Designing a minibinder against a Polynucleobacter protein

A glutamate sits between a leucine and a valine on one strand of our target, a charge with a greasy neighbour on either side. The target is a C-type lysozyme inhibitor domain-containing protein from Polynucleobacter, and facing that strand is a helical minibinder of 65 residues.

Target sequence: MSTLLKSASMRTQGALVSLLLTLALWGCDAQAPKVEAIDSQSKTLSCSLNGSPIQIFITKGSLDASVLYEGKEIKVNLLEVKDFYQILMRFDPQIGQLKMNKMGNELTQVKAGNEQVATCVAELKKS

Starting binder: QSRLERNIIRIFRKAGKYAGDEEKERRFVKRALELFPEIDEETMRRNAEKYSPEQAKNVIEYVLQ

This is the structural model for those sequences.
């Protein structure tokens, strides 16, 4: 029985990480889940931004949206891209850039080189 | 021009404000492809279809800033 300290762990760790990544690509994980478009139903997304409530109002079939923040309602665009919707609005250094994930439950704020993520709650619109 | 580029141009022309400005149109297409390299033709078509003319102007201003 030998109890020797080995220095080969760094090579083994690198190889294991590479193999795990390769094996993951061979599974059913490659199938993309189907995610409905954010505008598939009219809804209000309620999130937090800078410690204050923000609401995003989405109308079915439209990427013209509006945002209520700090008592002001303004019109914005949702630009669909591969992994998220960019919320296009006039630059404001206190707000930065806003991105909504495809499920509509995570708002990412990019401000001053930092990202913060907030959870959103969706309320389906009933007239 | 590719089908993707045609849909980017569709957004530009939908705004109306920049009609006939061929240089700004070329810059818009170039910048849009640089800023959003992952957008394919179908995704850009959905964006172009769902924007109002006013919102198309906002996209142009965002891209060209």
């Amino acid at each position: 029985m030998s109890t020797l300290l080995k220095s080969a762990s760094m090579r083994t760790q690198g190889a294991l990480v590479s193999l795990l990544l390769t094996l993951a690509l061979w599974g059913c994980d490659a199938q993309a889940p189907k995610v409905e478009a954010i505008d598939s139903q009219s809804k209000t997304l309620s999130c937090s931004l800078n410690g204050s409530p923000i609401q995003i109002f989405i109308t079915k079939g439209s990427l013209d949206a509006s945002v209520l923040y700090e008592g002001k309602e303004i019109k914005v665009n949702l630009l669909e891209v591969k992994d998220f919707y960019q919320i296009l609005m006039r630059f404001d250094p206190q707000i930065g850039q806003l991105k909504m994930n495809k499920m509509g439950n995570e708002l990412t704020q990019v401000k001053a080189g930092n990202e913060q993520v907030a959870t959103c709650v969706a309320e389906l619109k009933k007239s | 021009q590719s089908r993707l580029e045609r849909n980017i141009i569709r957004i530009f022309r939908k705004a109306g404000k920049y009609a006939g400005d061929e240089e700004k149109e070329r810059r818009f297409v170039k910048r849009a492809l640089e800023l959003f390299p992952e957008i394919d033709e179908e995704t850009m078509r959905r964006n172009a279809e769902k924007y109002s003319p006013e919102q198309a102007k906002n996209v142009i201003e965002y891209v060209l800033q």

All structures and binding effects described here are computed predictions, and none is a measurement. Each trial is compared with the baseline, meaning the best design so far.

What happens with p.Arg46Tyr/p.Asn47Phe/p.Tyr62Ala? On the binder's third helix, Arg46 forms a salt bridge with that glutamate, target Glu80, while Asn47 hydrogen-bonds to its backbone and rests against both it and Leu79. On the fourth helix, Tyr62 covers target Leu88. The modelled interface deteriorates severely, leaving no reliable placement for the binder. Losing polar bonds and packing together probably explains this, though we cannot blame any one substitution.

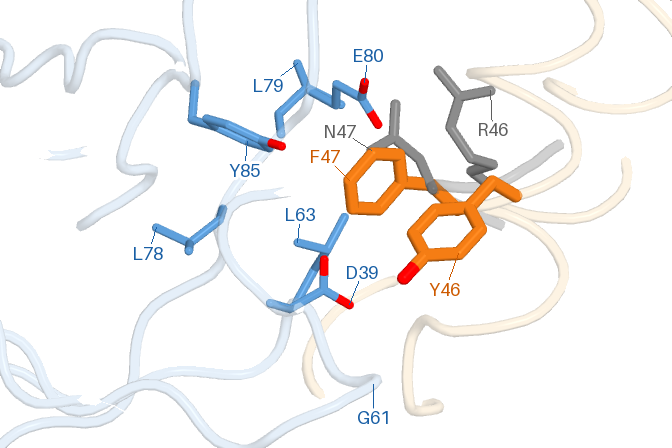
Binder p.Arg46Tyr/p.Asn47Phe laid onto the earlier pose, with old side chains gray, new ones orange, and target residues, including Leu79 and Glu80, blue. Only one of the repeated predictions is pictured each time, with dashes for its possible hydrogen bonds; the discussion ignores those that don't recur across predictions.

How about p.Glu38Ser, in a binder loop where the glutamate lies near another negative charge, target Asp83? It is predicted to be tolerated, and the baseline stands. Serine settles against target Val81, and binder Gln55 gains a hydrogen bond to the backbone of target Leu63. The repulsion apparently costs little.

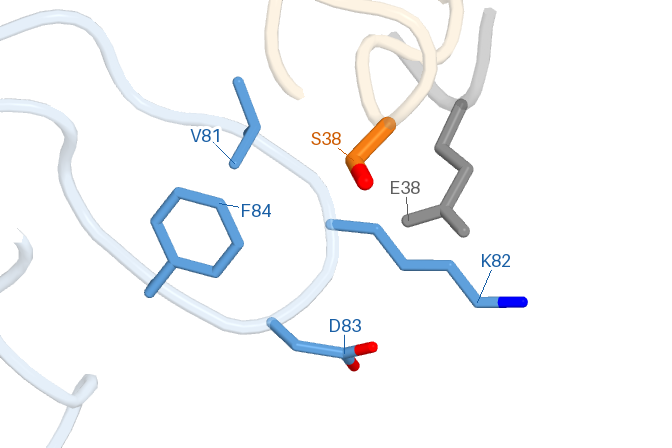
Binder p.Glu38Ser beside target Val81 and Asp83.

What does p.Gln55Lys do? This fourth-helix glutamine lies against target Asp64 and Asn77, and its backbone hydrogen-bonds to the latter. Predicted binding is far weaker, and the binder's position becomes uncertain. A nearby aspartate might seem to invite lysine, but the long, charged side chain may not fit here.

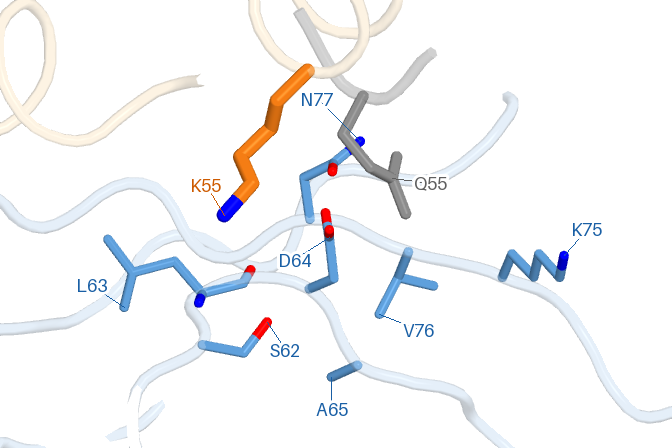
Binder p.Gln55Lys with target Asp64, Lys75 and Asn77.

What follows from p.Arg46Asn, which replaces the binder's salt-bridge partner for target Glu80? The variant performs about equally in silico and is not carried forward. Asn46 makes no lasting contact with the target, so the bridge looks dispensable, perhaps because water competes for both charges.

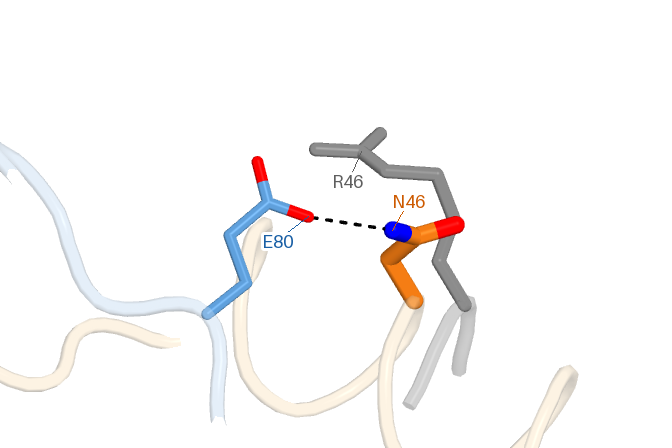
Binder p.Arg46Asn opposite target Glu80.

How does p.Gln55Tyr fare, putting a ring where glutamine meets target Asp64 and Asn77? It is predicted to impair binding, and no dependable pose emerges. Tyrosine is uncharged, so its result and lysine's together suggest limited room at this position.

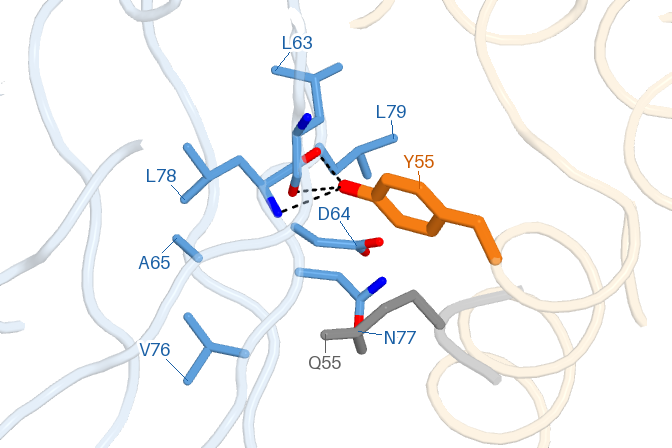
Binder p.Gln55Tyr among target Leu63, Asp64 and Asn77.

What if p.Glu38Lys reverses the binder's charge near target Asp83? The variant underperforms in silico. The new lysine only grazes target Lys82, and binder Val59 loses contact with target Asn77. This stretch of the target carries both charges, so the reversal may simply exchange one repulsion for another.

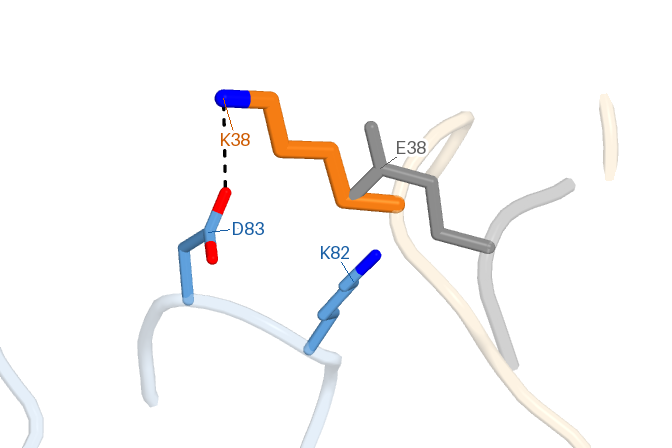
Binder p.Glu38Lys near target Lys82 and Asp83.

What would you expect from p.Lys50Leu? This third-helix lysine pairs with target Asp39 and leans on target Leu63. The substitution is predicted to be advantageous and enters the baseline. Leucine keeps the Leu63 contact without the salt bridge. Binder Gln55 trades packing against target Asp64 for a hydrogen bond, while binder Val59 leaves target Asn77. The pairing of two leucines, or that new bond, may account for the gain.

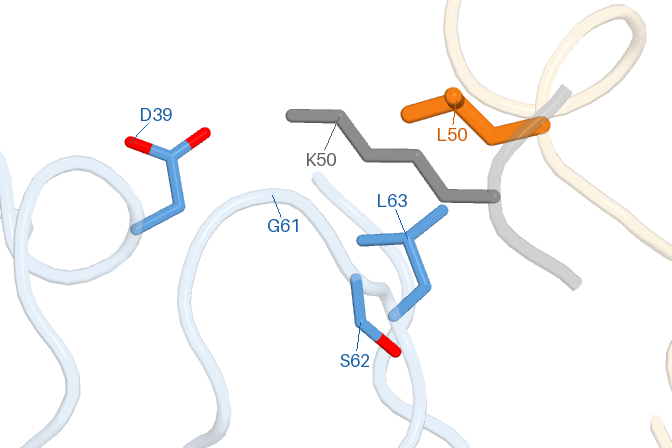
Binder p.Lys50Leu with target Asp39 and Leu63.

And p.Phe36Asn, where a ring in the binder's loop lies on target Leu79 and Gln86? It is predicted to be highly damaging. Asparagine hydrogen-bonds to Gln86, but neither it nor binder Tyr51 now covers Leu79, and binder Glu38 comes near target Asp83. A polar bond seems poor payment for uncovering a hydrophobic patch.

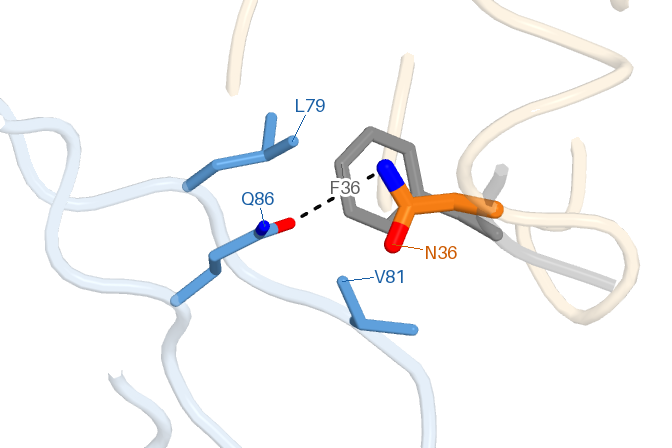
Binder p.Phe36Asn beside target Leu79 and Gln86.

What difference does a methyl group make in p.Thr43Ser, where the third helix meets target Glu80 and Val81? The modelled interface improves, and Ser43 joins the baseline. Serine retains both contacts and hydrogen-bonds to the backbone of target Lys82, as does binder Asp40. Binder Phe36 reaches target Leu88 and binder Glu38 pairs with target Lys99, although binder Tyr51 leaves target Leu79. Shedding the methyl plausibly permits a closer approach to the target's backbone.

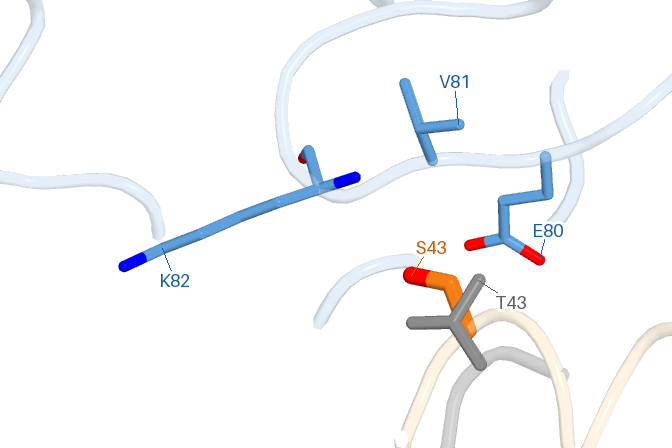
Binder p.Thr43Ser against target Glu80, Val81 and Lys82.

With the loop's phenylalanine now touching target Leu79, Gln86 and Leu88, what comes of p.Phe36Val? Predicted binding is essentially unchanged, and Phe36 stays. Of those contacts, valine keeps only Leu79, the one asparagine loses. Hydrophobic cover for that leucine appears to matter more than an aromatic ring.

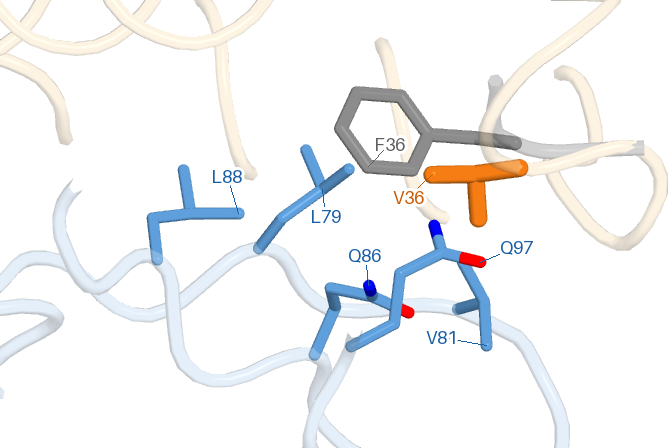
Binder p.Phe36Val with target Leu79, Gln86 and Leu88.

How does this baseline respond to p.Arg46Thr, at the salt bridge to target Glu80? The substitution is predicted to be tolerated, without displacing the baseline. Threonine merely brushes Glu80, which supports the inference from asparagine that this charge pair contributes little.

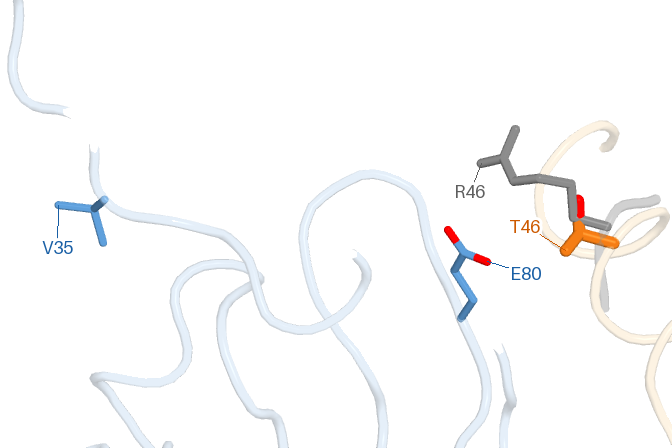
Binder p.Arg46Thr near target Val35 and Glu80.

What of p.Ser43Lys, where serine sits against target Glu80 and Val81 and bonds to the Lys82 backbone? Predicted binding is much weaker, with no trustworthy arrangement of the complex. Lysine could in principle pair with Glu80, but it is probably too long for so close an approach.

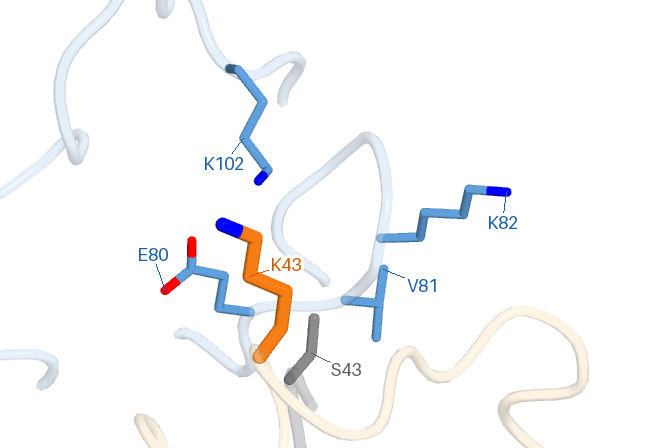
Binder p.Ser43Lys with target Glu80, Lys82 and Lys102.

Where does p.Arg46Glu/p.Tyr51Lys/p.Tyr62Ile lead? Binder Arg46 pairs with target Glu80, loop residue Tyr51 touches target Leu63 and hydrogen-bonds to the Leu78 backbone, and Tyr62 lies on target Leu88 and Met89. The variant underperforms greatly in silico. Glu46 has no steady partner, Lys51 bonds to target Asn77, and Ile62 adds contacts with target Lys75, Val76 and Asn77. Meanwhile, binder Asn47 and Leu50 lose their packing on target Glu80 and Leu63, respectively. An acid near Glu80 and the loss of Tyr51's bond are both plausible causes, but neither is tested alone.

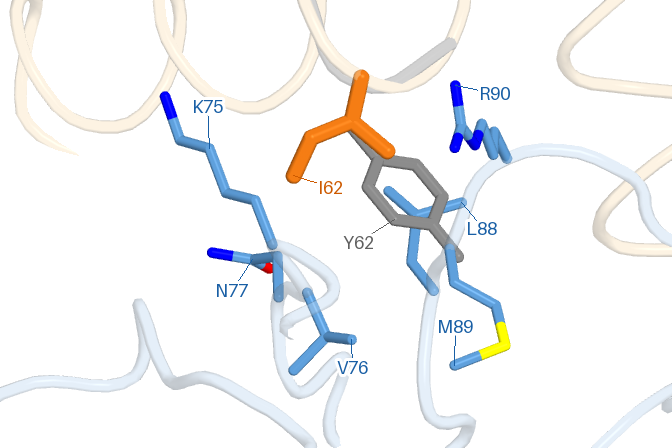
Binder p.Tyr62Ile near target Asn77, Leu88 and Met89, with the old binder laid onto the new pose.

What happens when p.Leu50Lys returns lysine to the spot where leucine touches target Leu63? It is predicted to improve binding, giving a new baseline. Lysine keeps that contact and restores the bridge to target Asp39. Binder Ser43 now bonds to the backbone of target Val81, and binder Glu38 gives up target Lys99 for a backbone-to-backbone bond with Lys82. The opposite substitution is favored when residue 43 is threonine, so the preference at 50 may depend on how the helix is seated. The contacts do not fully explain the reversal.

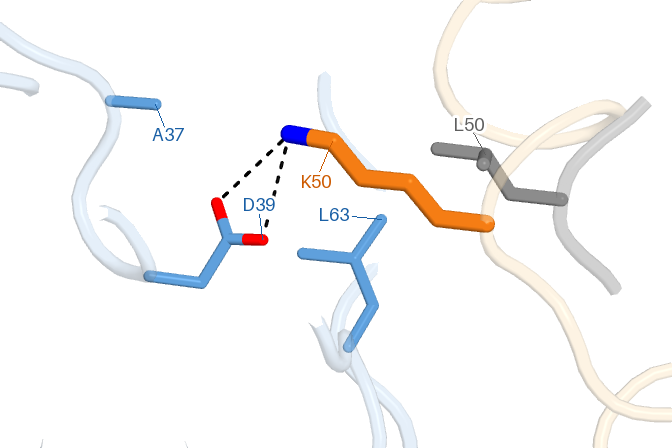
Binder p.Leu50Lys beside target Ala37, Asp39 and Leu63.

How would you judge p.Ala32Leu/p.Ile39Ala/p.Gln55Ser? Ala32, on the binder's second helix, has no stable target contact, loop residue Ile39 rests on target Val81, and Gln55 touches target Asp64. The variant outperforms the baseline in silico, and all three substitutions carry forward. Leu32 also lacks a stable contact, Ala39 scarcely reaches Val81, and Ser55 hydrogen-bonds to Asp64, while binder Met44 leaves target Leu79. A benefit from a small polar residue at 55 would fit the lysine and tyrosine results, but credit belongs to the set.

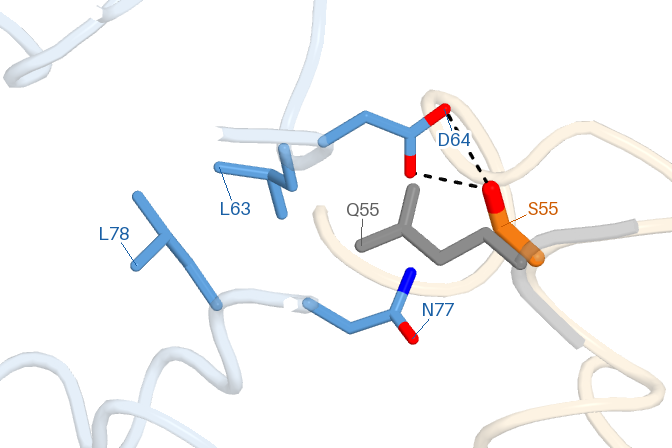
Binder p.Gln55Ser with target Asp64 and Asn77.

What does a hydroxyl do in p.Ala39Ser, where alanine lightly touches target Val81? The modelled interface is about as good, and Ala39 remains. Serine's contact is similarly faint, and binder Met44 regains target Leu79. With so little contact at 39, polarity seems to matter little.

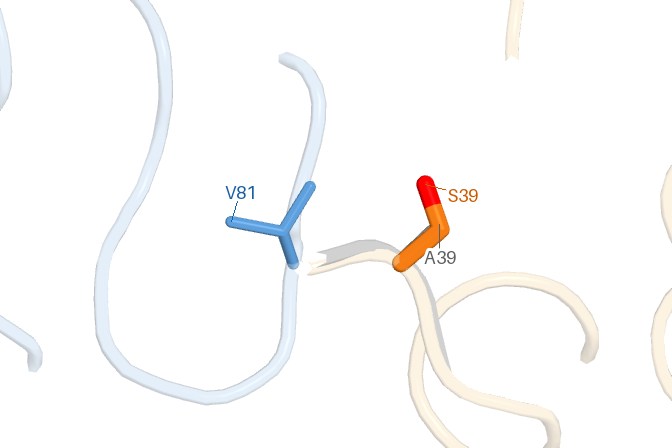
Binder p.Ala39Ser next to target Val81.

What about p.Ser43Asn/p.Asn47Ser/p.Lys50Arg, all on the third helix? Ser43 and Asn47 bond to the backbones of target Val81 and Glu80, respectively, while Lys50 meets target Asp39 and Leu63. The modelled interface deteriorates sharply. Asn43 bonds to target Glu80 and the Lys82 backbone, and Arg50 keeps the salt bridge, but Ser47 has no consistent hold on the target. Losing Asn47's bond is a likely contributor, although the extra bulk at 43 or 50 could share the blame.

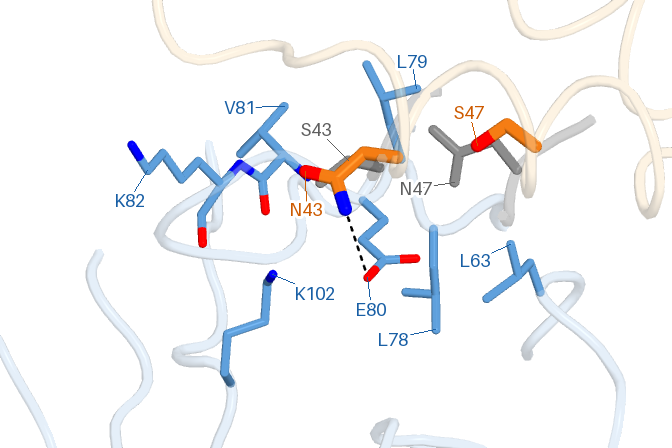
Binder p.Ser43Asn/p.Asn47Ser along target Leu79, Glu80, Val81 and Lys82.

And what results from p.Ser43Leu, replacing the serine that touches target Glu80 and bonds to the Val81 backbone? It is predicted to be damaging, so Ser43 stays. Leucine contacts both residues, but its side chain cannot hydrogen-bond, and binder Glu38 and Asp40 lose their hold on target Lys82. Its bulk probably pushes the neighbouring binder loop out of place.

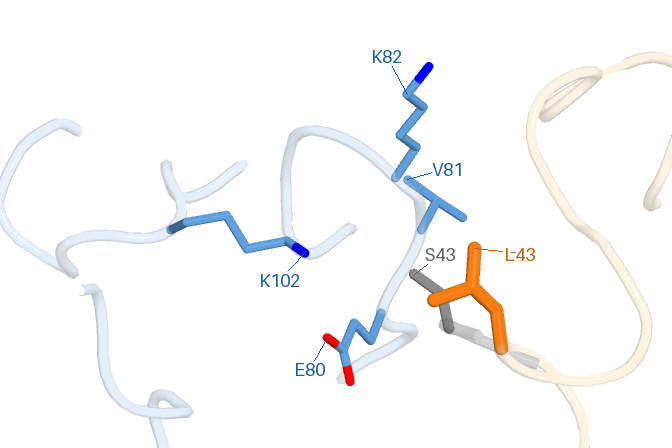
Binder p.Ser43Leu against target Glu80, Val81 and Lys82.

The best design in this series therefore differs from the start by p.Ala32Leu/p.Ile39Ala/p.Thr43Ser/p.Gln55Ser. Its predicted binding is far stronger, and its interface is modelled with confidence.

Final binder: QSRLERNIIRIFRKAGKYAGDEEKERRFVKRLLELFPEADEESMRRNAEKYSPESAKNVIEYVLQ

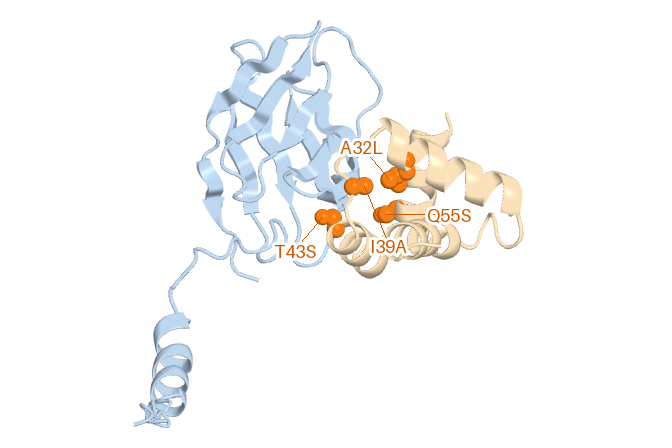
The final complex, with the target pale blue, the binder pale orange, and side chains that differ from the start as orange spheres.

So what does this target want from a binder? The predictions favor a close approach to the target's backbone from Glu80 to Lys82. Serine is the best residue tried at binder position 43, and Asn47 supplies a neighbouring hydrogen bond. They also favor a hydrophobic side chain at 36, phenylalanine or valine, over target Leu79. The best design places a small polar serine at 55 against target Asp64, bonds Tyr51 to the backbone of target Leu78, and covers target Leu88 with Val59 and Tyr62, though no trial isolates the worth of these residues or of Asn47. Position 50 suits a side chain that reaches target Leu63, with lysine, which also pairs with target Asp39, preferred alongside Ser43.

There is more freedom at binder position 46, where asparagine and threonine are tolerated, and at 38 and 39, which accept serine. The predictions disfavor lysine or leucine at 43, lysine or tyrosine at 55, asparagine at 36 and lysine at 38. Overall, they reward close fit, hydrogen bonds to the target's backbone and hydrophobic cover more consistently than a charge placed near its opposite.